# Fitting a minibinder to a Clostridiaceae nuclease

The target's only cysteine sits on a helix, among leucine, isoleucine and histidine side chains at the site studied here. The target is a Phage-Barnase-EndoU-ColicinE5/D-RelE like nuclease 3 domain-containing protein from Clostridiaceae, and the binder is a helical miniprotein of 67 residues.

Target sequence: MKGYIRVGKIHSKVARLAGFNANGDVFASPGVYKHIRKRHFKQLGQNAIDNMTAIMKSILSSPDFIGHDPEKGATSIELVKKAGPFILLALEVDTENNYIYVASLYPLTEGKICSRLHSGRLIPLTSISEFKHLEKKIL

Starting binder: SLEERIAQLRRERAKYRRRIISIHRQLREAKNAPERRRRYLEAMLILAMNLYLTVARELKEAEAEAQ

Computed backbone of the complex, before any changes:
């Protein structure tokens, strides 16, 4: 896959939690960079556009929330991380060629994050026990 | 600089701590509110707690680097 960049990996545990039917290496094509720039530049801003690969790598290495696009189901996974704004990395599996690819990158508002957590579209990767421990420590 | 990042992370951690405390207060005040409102407050709490834990981890790493 000439010109493709490996930006990270979806581990089997993360795939299972998100209901994603694939795991392994994730690739970004040259075309997806043009797509993101054209569609999301105003929302992302120049700094994010100049650093797209680093942002993709960062989200894949340590996402805050995961889920999938309900219209696409098990062939999609969404990863969200706060990196300034909250940024969503959308991935899909190419079932014909058996690889995971970057479909898009765009910001989400806090309100959108809250609404998706409420609906169950997004889930935190932090365990319930960690949240409960934090509550006892703060309160 | 590293010092500026540490100071920023400390401010963010304090902000999220205050937000967690505020949301818990709102949940107590909303005990008779519709379930939809209570569930949304719980989603806000999950987000705030996750942000706190992320910042706390980054702060610990940054403070270790400064040592």

All structures and binding outcomes here are computed predictions, not experimental measurements. Each trial makes one change to the incumbent, the best design so far.

## Trial 1

The binder's Arg17, on helix 1, rests against the target's Ile138. What does changing Arg17 to Lys do?

The variant scores level with the incumbent, which stays. Lysine also reaches Ile138, suggesting that either long, flexible side chain can supply this contact.

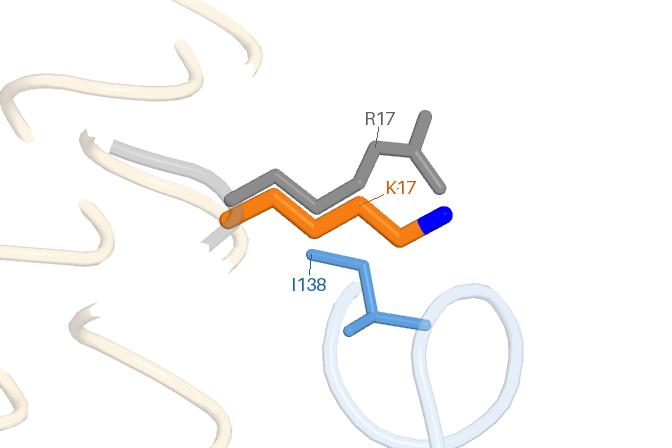
Arg17 to Lys beside the target's Ile138, with the old side chain gray, the new one orange and target residues blue. Only one of the repeated predictions is pictured each time, with dashes for its possible hydrogen bonds; only those that persist from model to model count as bonds in the text.

## Trial 2

On binder helix 2, Leu53 lies against the target's Phe131 and Leu134. How does Leu53 to Lys fare?

It scores far below the incumbent. Lysine only grazes those two residues, and although the binder picks up contacts with target Ser127 and Ile128, others elsewhere are lost. A charged group probably suits this oily patch poorly.

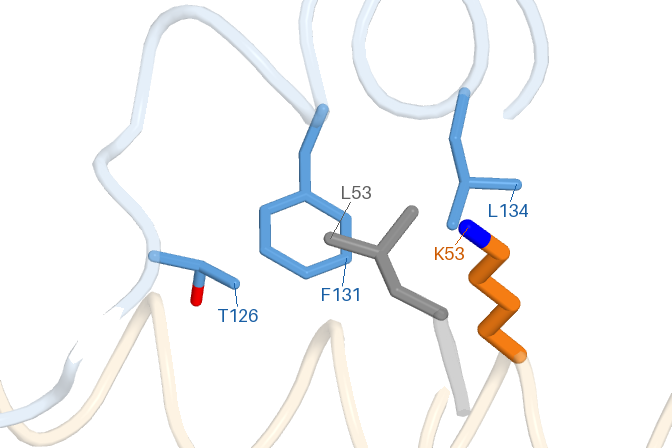
Leu53 to Lys, with target Thr126, Phe131 and Leu134.

## Trial 3

Ile46, on binder helix 2, meets the target's Leu117, Pro124 and Phe131. What follows from Ile46 to Phe?

The result is far inferior by the score, and the binder cannot be placed reliably. The ring is hydrophobic too, so its size or shape is the likelier problem.

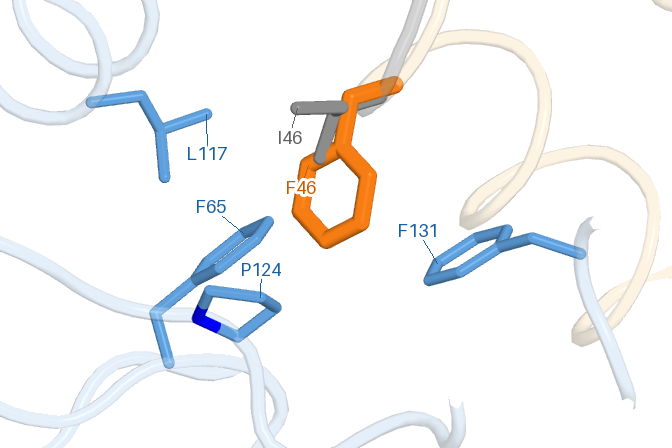
Ile46 to Phe, with target Phe65, Leu117, Pro124 and Phe131.

## Trial 4

Leu47, on binder helix 2, nestles among the target's Phe65, Phe86, Glu110, Ile113 and Cys114. What is the effect of Leu47 to Arg?

The variant falls far below the incumbent's score, with no dependable bound arrangement. Although Glu110 offers an opposite charge, the pocket is mostly nonpolar, and burying arginine there is probably costly.

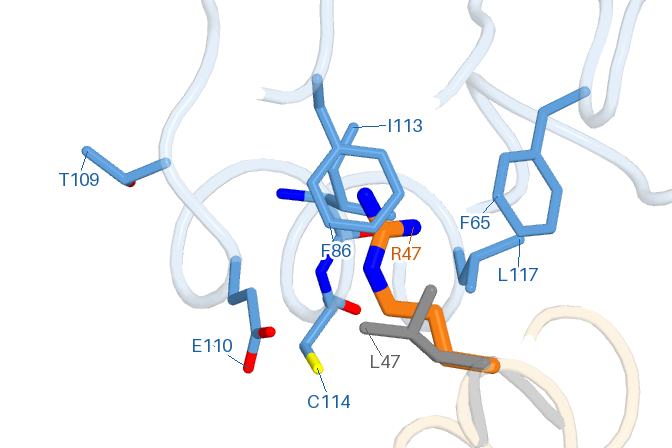
Leu47 to Arg overlaid on the incumbent's pose, with target residues including Phe65, Phe86, Glu110, Ile113 and Cys114.

## Trial 5

The binder's Leu53 covers the target's Phe131 and Leu134. How does Leu53 to Phe compare?

It is inferior by the score. The ring keeps Leu134 and reaches Ile138 but gives up Phe131, while binder Ile21 and Tyr52 each lose a contact. The extra bulk seems to disturb the surrounding fit.

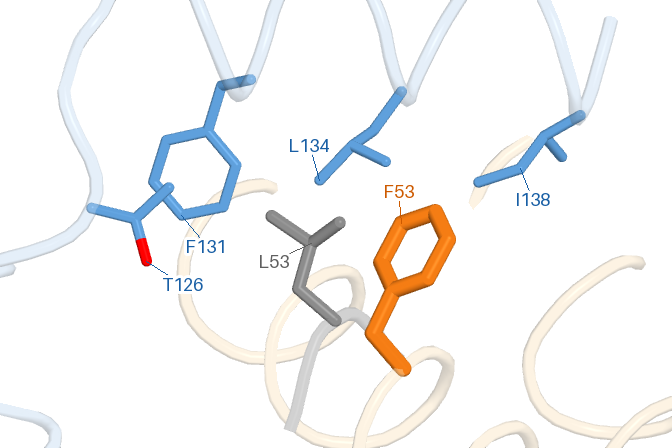
Leu53 to Phe, with target Thr126, Phe131, Leu134 and Ile138.

## Trial 6

What happens with Leu53 to Ala, at the same binder position facing target Phe131 and Leu134?

This design scores far below the incumbent. Alanine merely brushes Leu134 and misses Phe131. Taken with lysine and phenylalanine, it suggests that the patch needs a nonpolar side chain of about leucine's size.

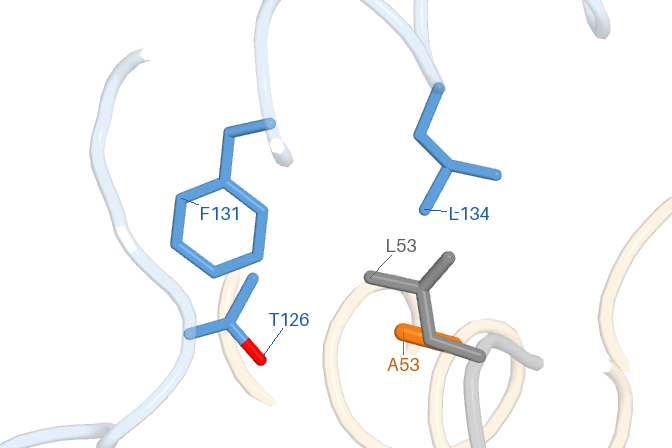
Leu53 to Ala, with target Thr126, Phe131 and Leu134.

## Trial 7

Met49, on binder helix 2, lies across the target's Phe131, Leu134 and Glu135. Where does Met49 to Asn lead?

By the score it is far inferior, and its placement on the target is uncertain. A short, polar amide presumably cannot cover the surface that methionine spans.

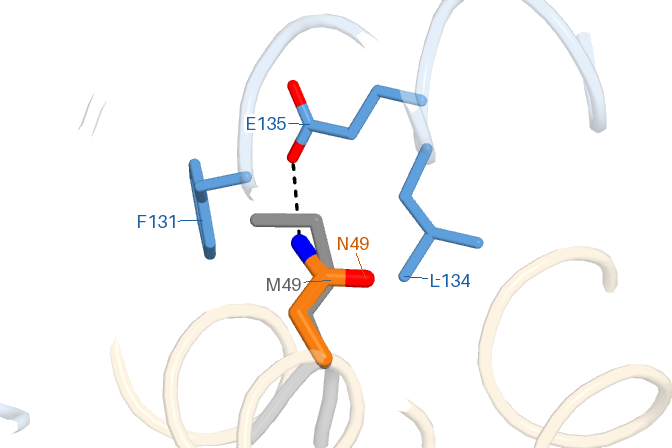
Met49 to Asn, with target Phe131, Leu134 and Glu135.

## Trial 8

The binder's Arg17 leans on the target's Ile138. What comes of Arg17 to Phe?

The variant scores below the incumbent. Phenylalanine still touches Ile138, but binder Tyr52 no longer does. A rigid ring may share this spot less easily than flexible arginine or lysine.

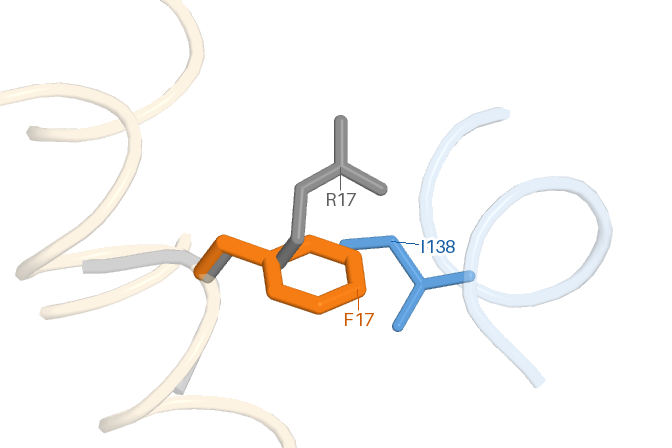
Arg17 to Phe, with target Ile138.

## Trial 9

His24, on binder helix 1, hydrogen-bonds to the target's Glu135 and presses against it and Leu139. How does His24 to Glu turn out?

The two designs score about alike, so the incumbent stays. The binder shifts: Glu24 forms a salt bridge with target Lys132, and Arg17 forms one with Glu135, while Arg17, Ile20 and Ile21 leave Ile138. The new charge pairs may offset the lost packing.

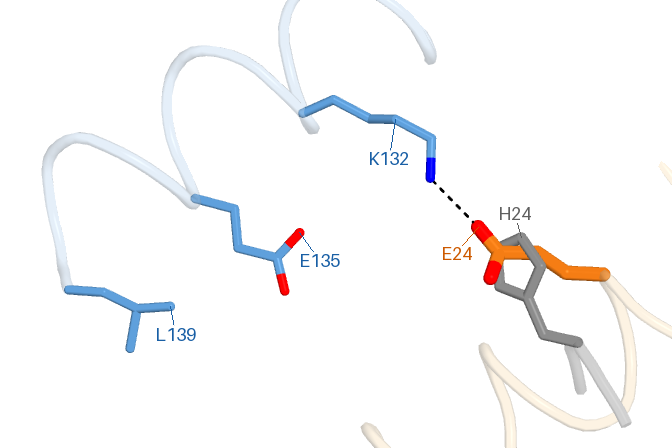
His24 to Glu, with target Lys132, Glu135 and Leu139.

## Trial 10

Arg36, on binder helix 2, only skims the target's His118. What does Arg36 to Ile bring?

The score is essentially unchanged, and the change is not kept. Isoleucine makes equally faint contact, so this side chain probably contributes little.

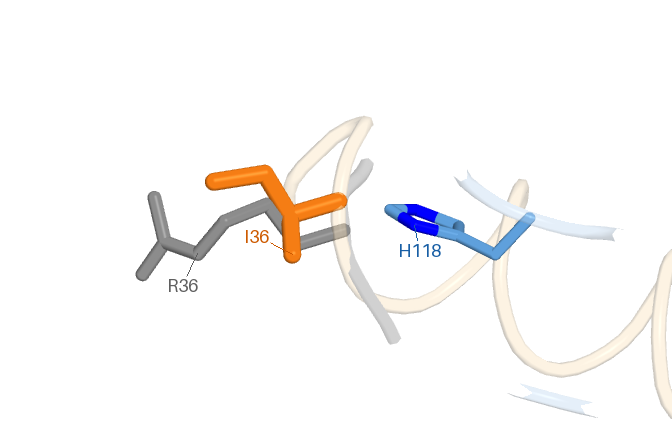
Arg36 to Ile, with target His118.

## Trial 11

The binder's His24 sits against the target's Glu135 and Leu139. What about His24 to Trp?

It is far inferior by the score and yields no trustworthy pose. Since glutamate is tolerated, losing histidine's contacts seems an insufficient explanation, and tryptophan's bulk is the likelier cause.

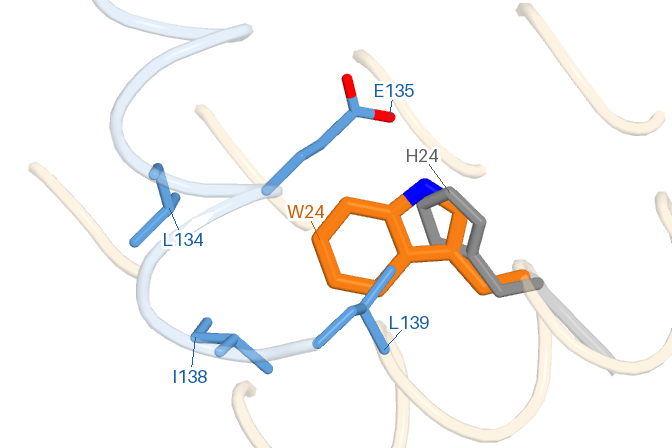
His24 to Trp overlaid on the incumbent's pose, with target Leu134, Glu135, Ile138 and Leu139.

## Trial 12

The binder's Leu47 occupies the pocket lined by target Phe65, Phe86, Glu110, Ile113 and Cys114. What does Leu47 to Gly do?

It scores far below the incumbent, and the binding position becomes unclear. Glycine would leave the pocket empty and may weaken the helix. Like arginine, it points to a need for nonpolar filling here.

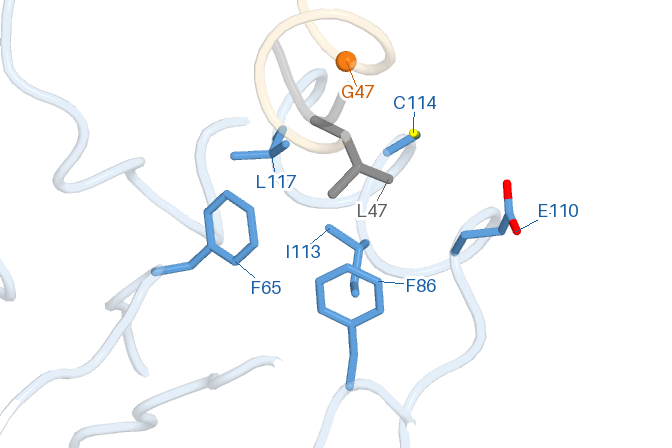
Leu47 to Gly, with target Phe65, Phe86, Glu110, Ile113, Cys114 and Leu117.

## Trial 13

Ala43, on binder helix 2, faces the target's Cys114, Leu117 and His118. How does Ala43 to Leu perform?

The variant is far inferior by the score, with no reliable placement. The helices may approach too closely here to accommodate much more than a methyl group.

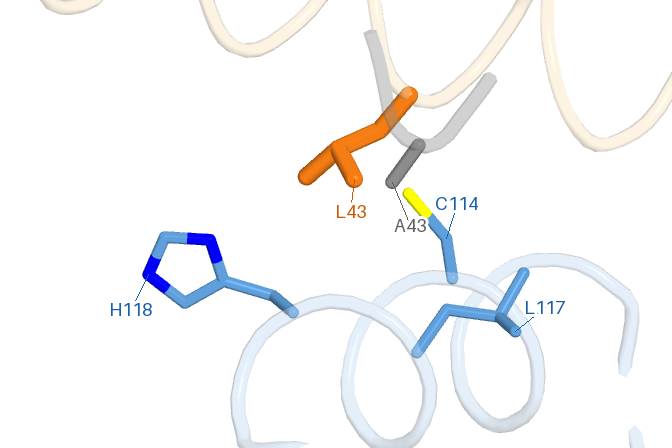
Ala43 to Leu, with target Cys114, Leu117 and His118.

## Trial 14

Lys15, on binder helix 1, makes no lasting contact with the target. What results from Lys15 to Glu?

This design scores above the incumbent and replaces it. Glu15 also stays clear of the target, and the only added contact is binder Asn50 packing against target Asp64. The contacts do not explain the gain, though an acid might stabilize this arginine-rich helix.

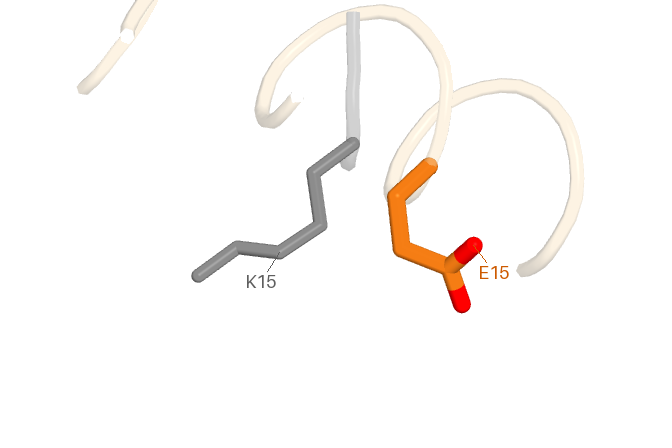
Lys15 to Glu, with no target residue near enough to draw.

## Trial 15

In the incumbent, now carrying Glu15, binder Ala43 touches the target's Leu117 and His118. What is the effect of Ala43 to Trp?

It lands far below the incumbent's score, and no convincing pose emerges. As with leucine, the likely cause is too much side chain in a narrow gap.

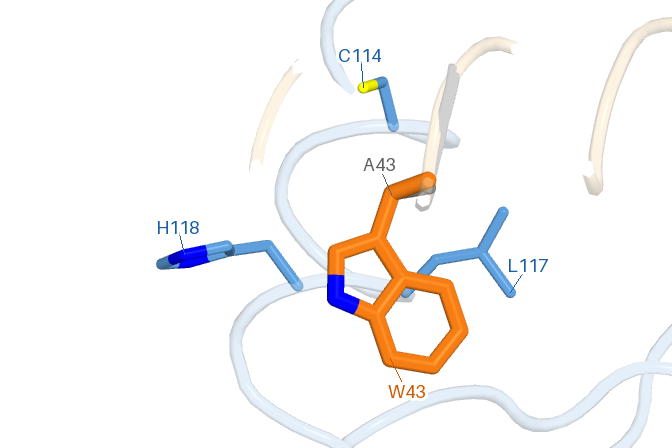
Ala43 to Trp, with target Cys114, Leu117 and His118.

## Trial 16

The binder's Ile46 still meets the target's Leu117, Pro124 and Phe131. How does Ile46 to Phe fare alongside Glu15?

It is far inferior by the score. This time a pose is predicted, but the ring only grazes Phe131 and loses Leu117 and Pro124, while nearby contacts reshuffle. The hollow apparently fits compact isoleucine much better.

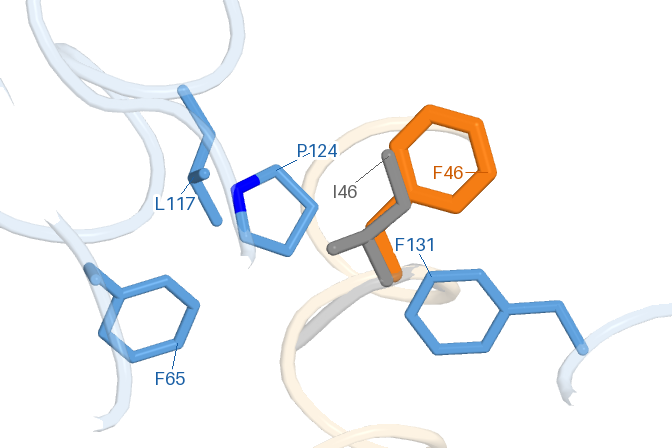
Ile46 to Phe, with target Phe65, Leu117, Pro124 and Phe131.

## Trial 17

Asn50, on binder helix 2, touches the target's Asp64 and Phe65 and hydrogen-bonds to Thr126. What follows from Asn50 to Phe?

The variant is superior by the score and becomes the incumbent. The hydrogen bond goes, but the ring keeps Asp64 and Phe65 and extends to Lys82 and Phe86. Elsewhere, binder Arg39 gains a hydrogen bond to the backbone of target His118, and Leu47 loses Phe65. Broader packing against the aromatic strand residues probably outweighs the lost bond.

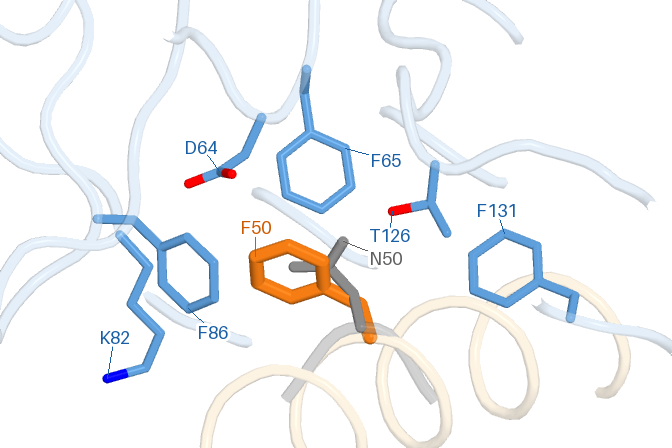
Asn50 to Phe, with target Asp64, Phe65, Lys82, Phe86, Thr126 and Phe131.

## Trial 18

With Glu15 and Phe50 in place, binder Ala43 still faces target Leu117 and His118. What does Ala43 to Leu do here?

It scores far below the incumbent. Leucine touches both residues, but binder Arg36 and Arg39 lose their hydrogen bonds to His118, and Met44 loses Cys114. The larger side chain plausibly wedges the helices apart, consistent with the other changes at this position.

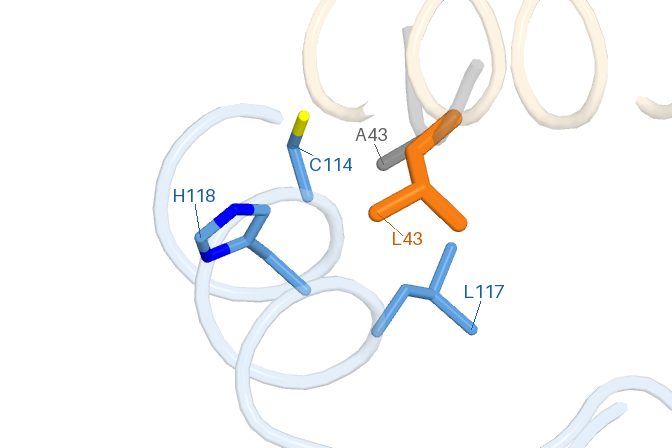
Ala43 to Leu, with target Cys114, Leu117 and His118.

## The best design and what the target wants

The best design comes from trial 17 and carries Lys15 to Glu and Asn50 to Phe. It scores far above the starting binder, and its interface is predicted with confidence.

Final binder: SLEERIAQLRRERAEYRRRIISIHRQLREAKNAPERRRRYLEAMLILAMFLYLTVARELKEAEAEAQ

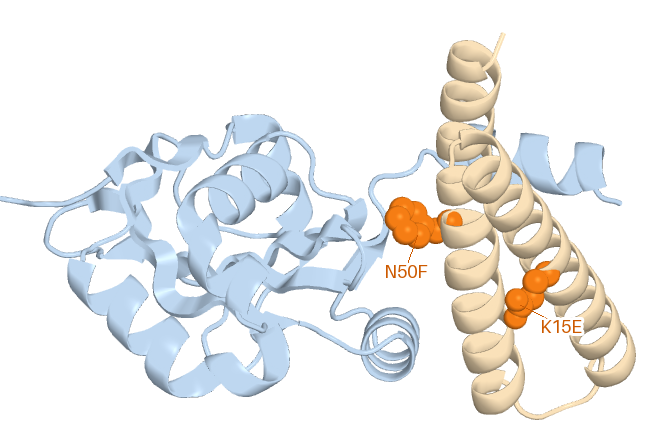
The final complex, with the target pale blue, the binder pale orange and the changed side chains as orange spheres.

The predictions favor a closely fitted, nonpolar face on binder helix 2. They favor tiny Ala43 against target Leu117 and His118, compact Ile46 against Pro124 and Phe131, and Leu47 in the pocket beside Ile113 and Cys114. Met49 and Leu53 cover the target's Phe131 and Leu134, while position 50 has room for an aromatic ring beside Phe65 and Phe86.

The edges appear more forgiving. Binder position 17 accepts arginine or lysine, 24 accepts histidine or glutamate, and 36 accepts isoleucine about as well as arginine. Away from the interface, glutamate is preferred to lysine at 15.

The predictions argue against added bulk at 24, 43 and 46, rings at 17 and 53, positive charge or very small residues at 47 and 53, and a short polar side chain at 49.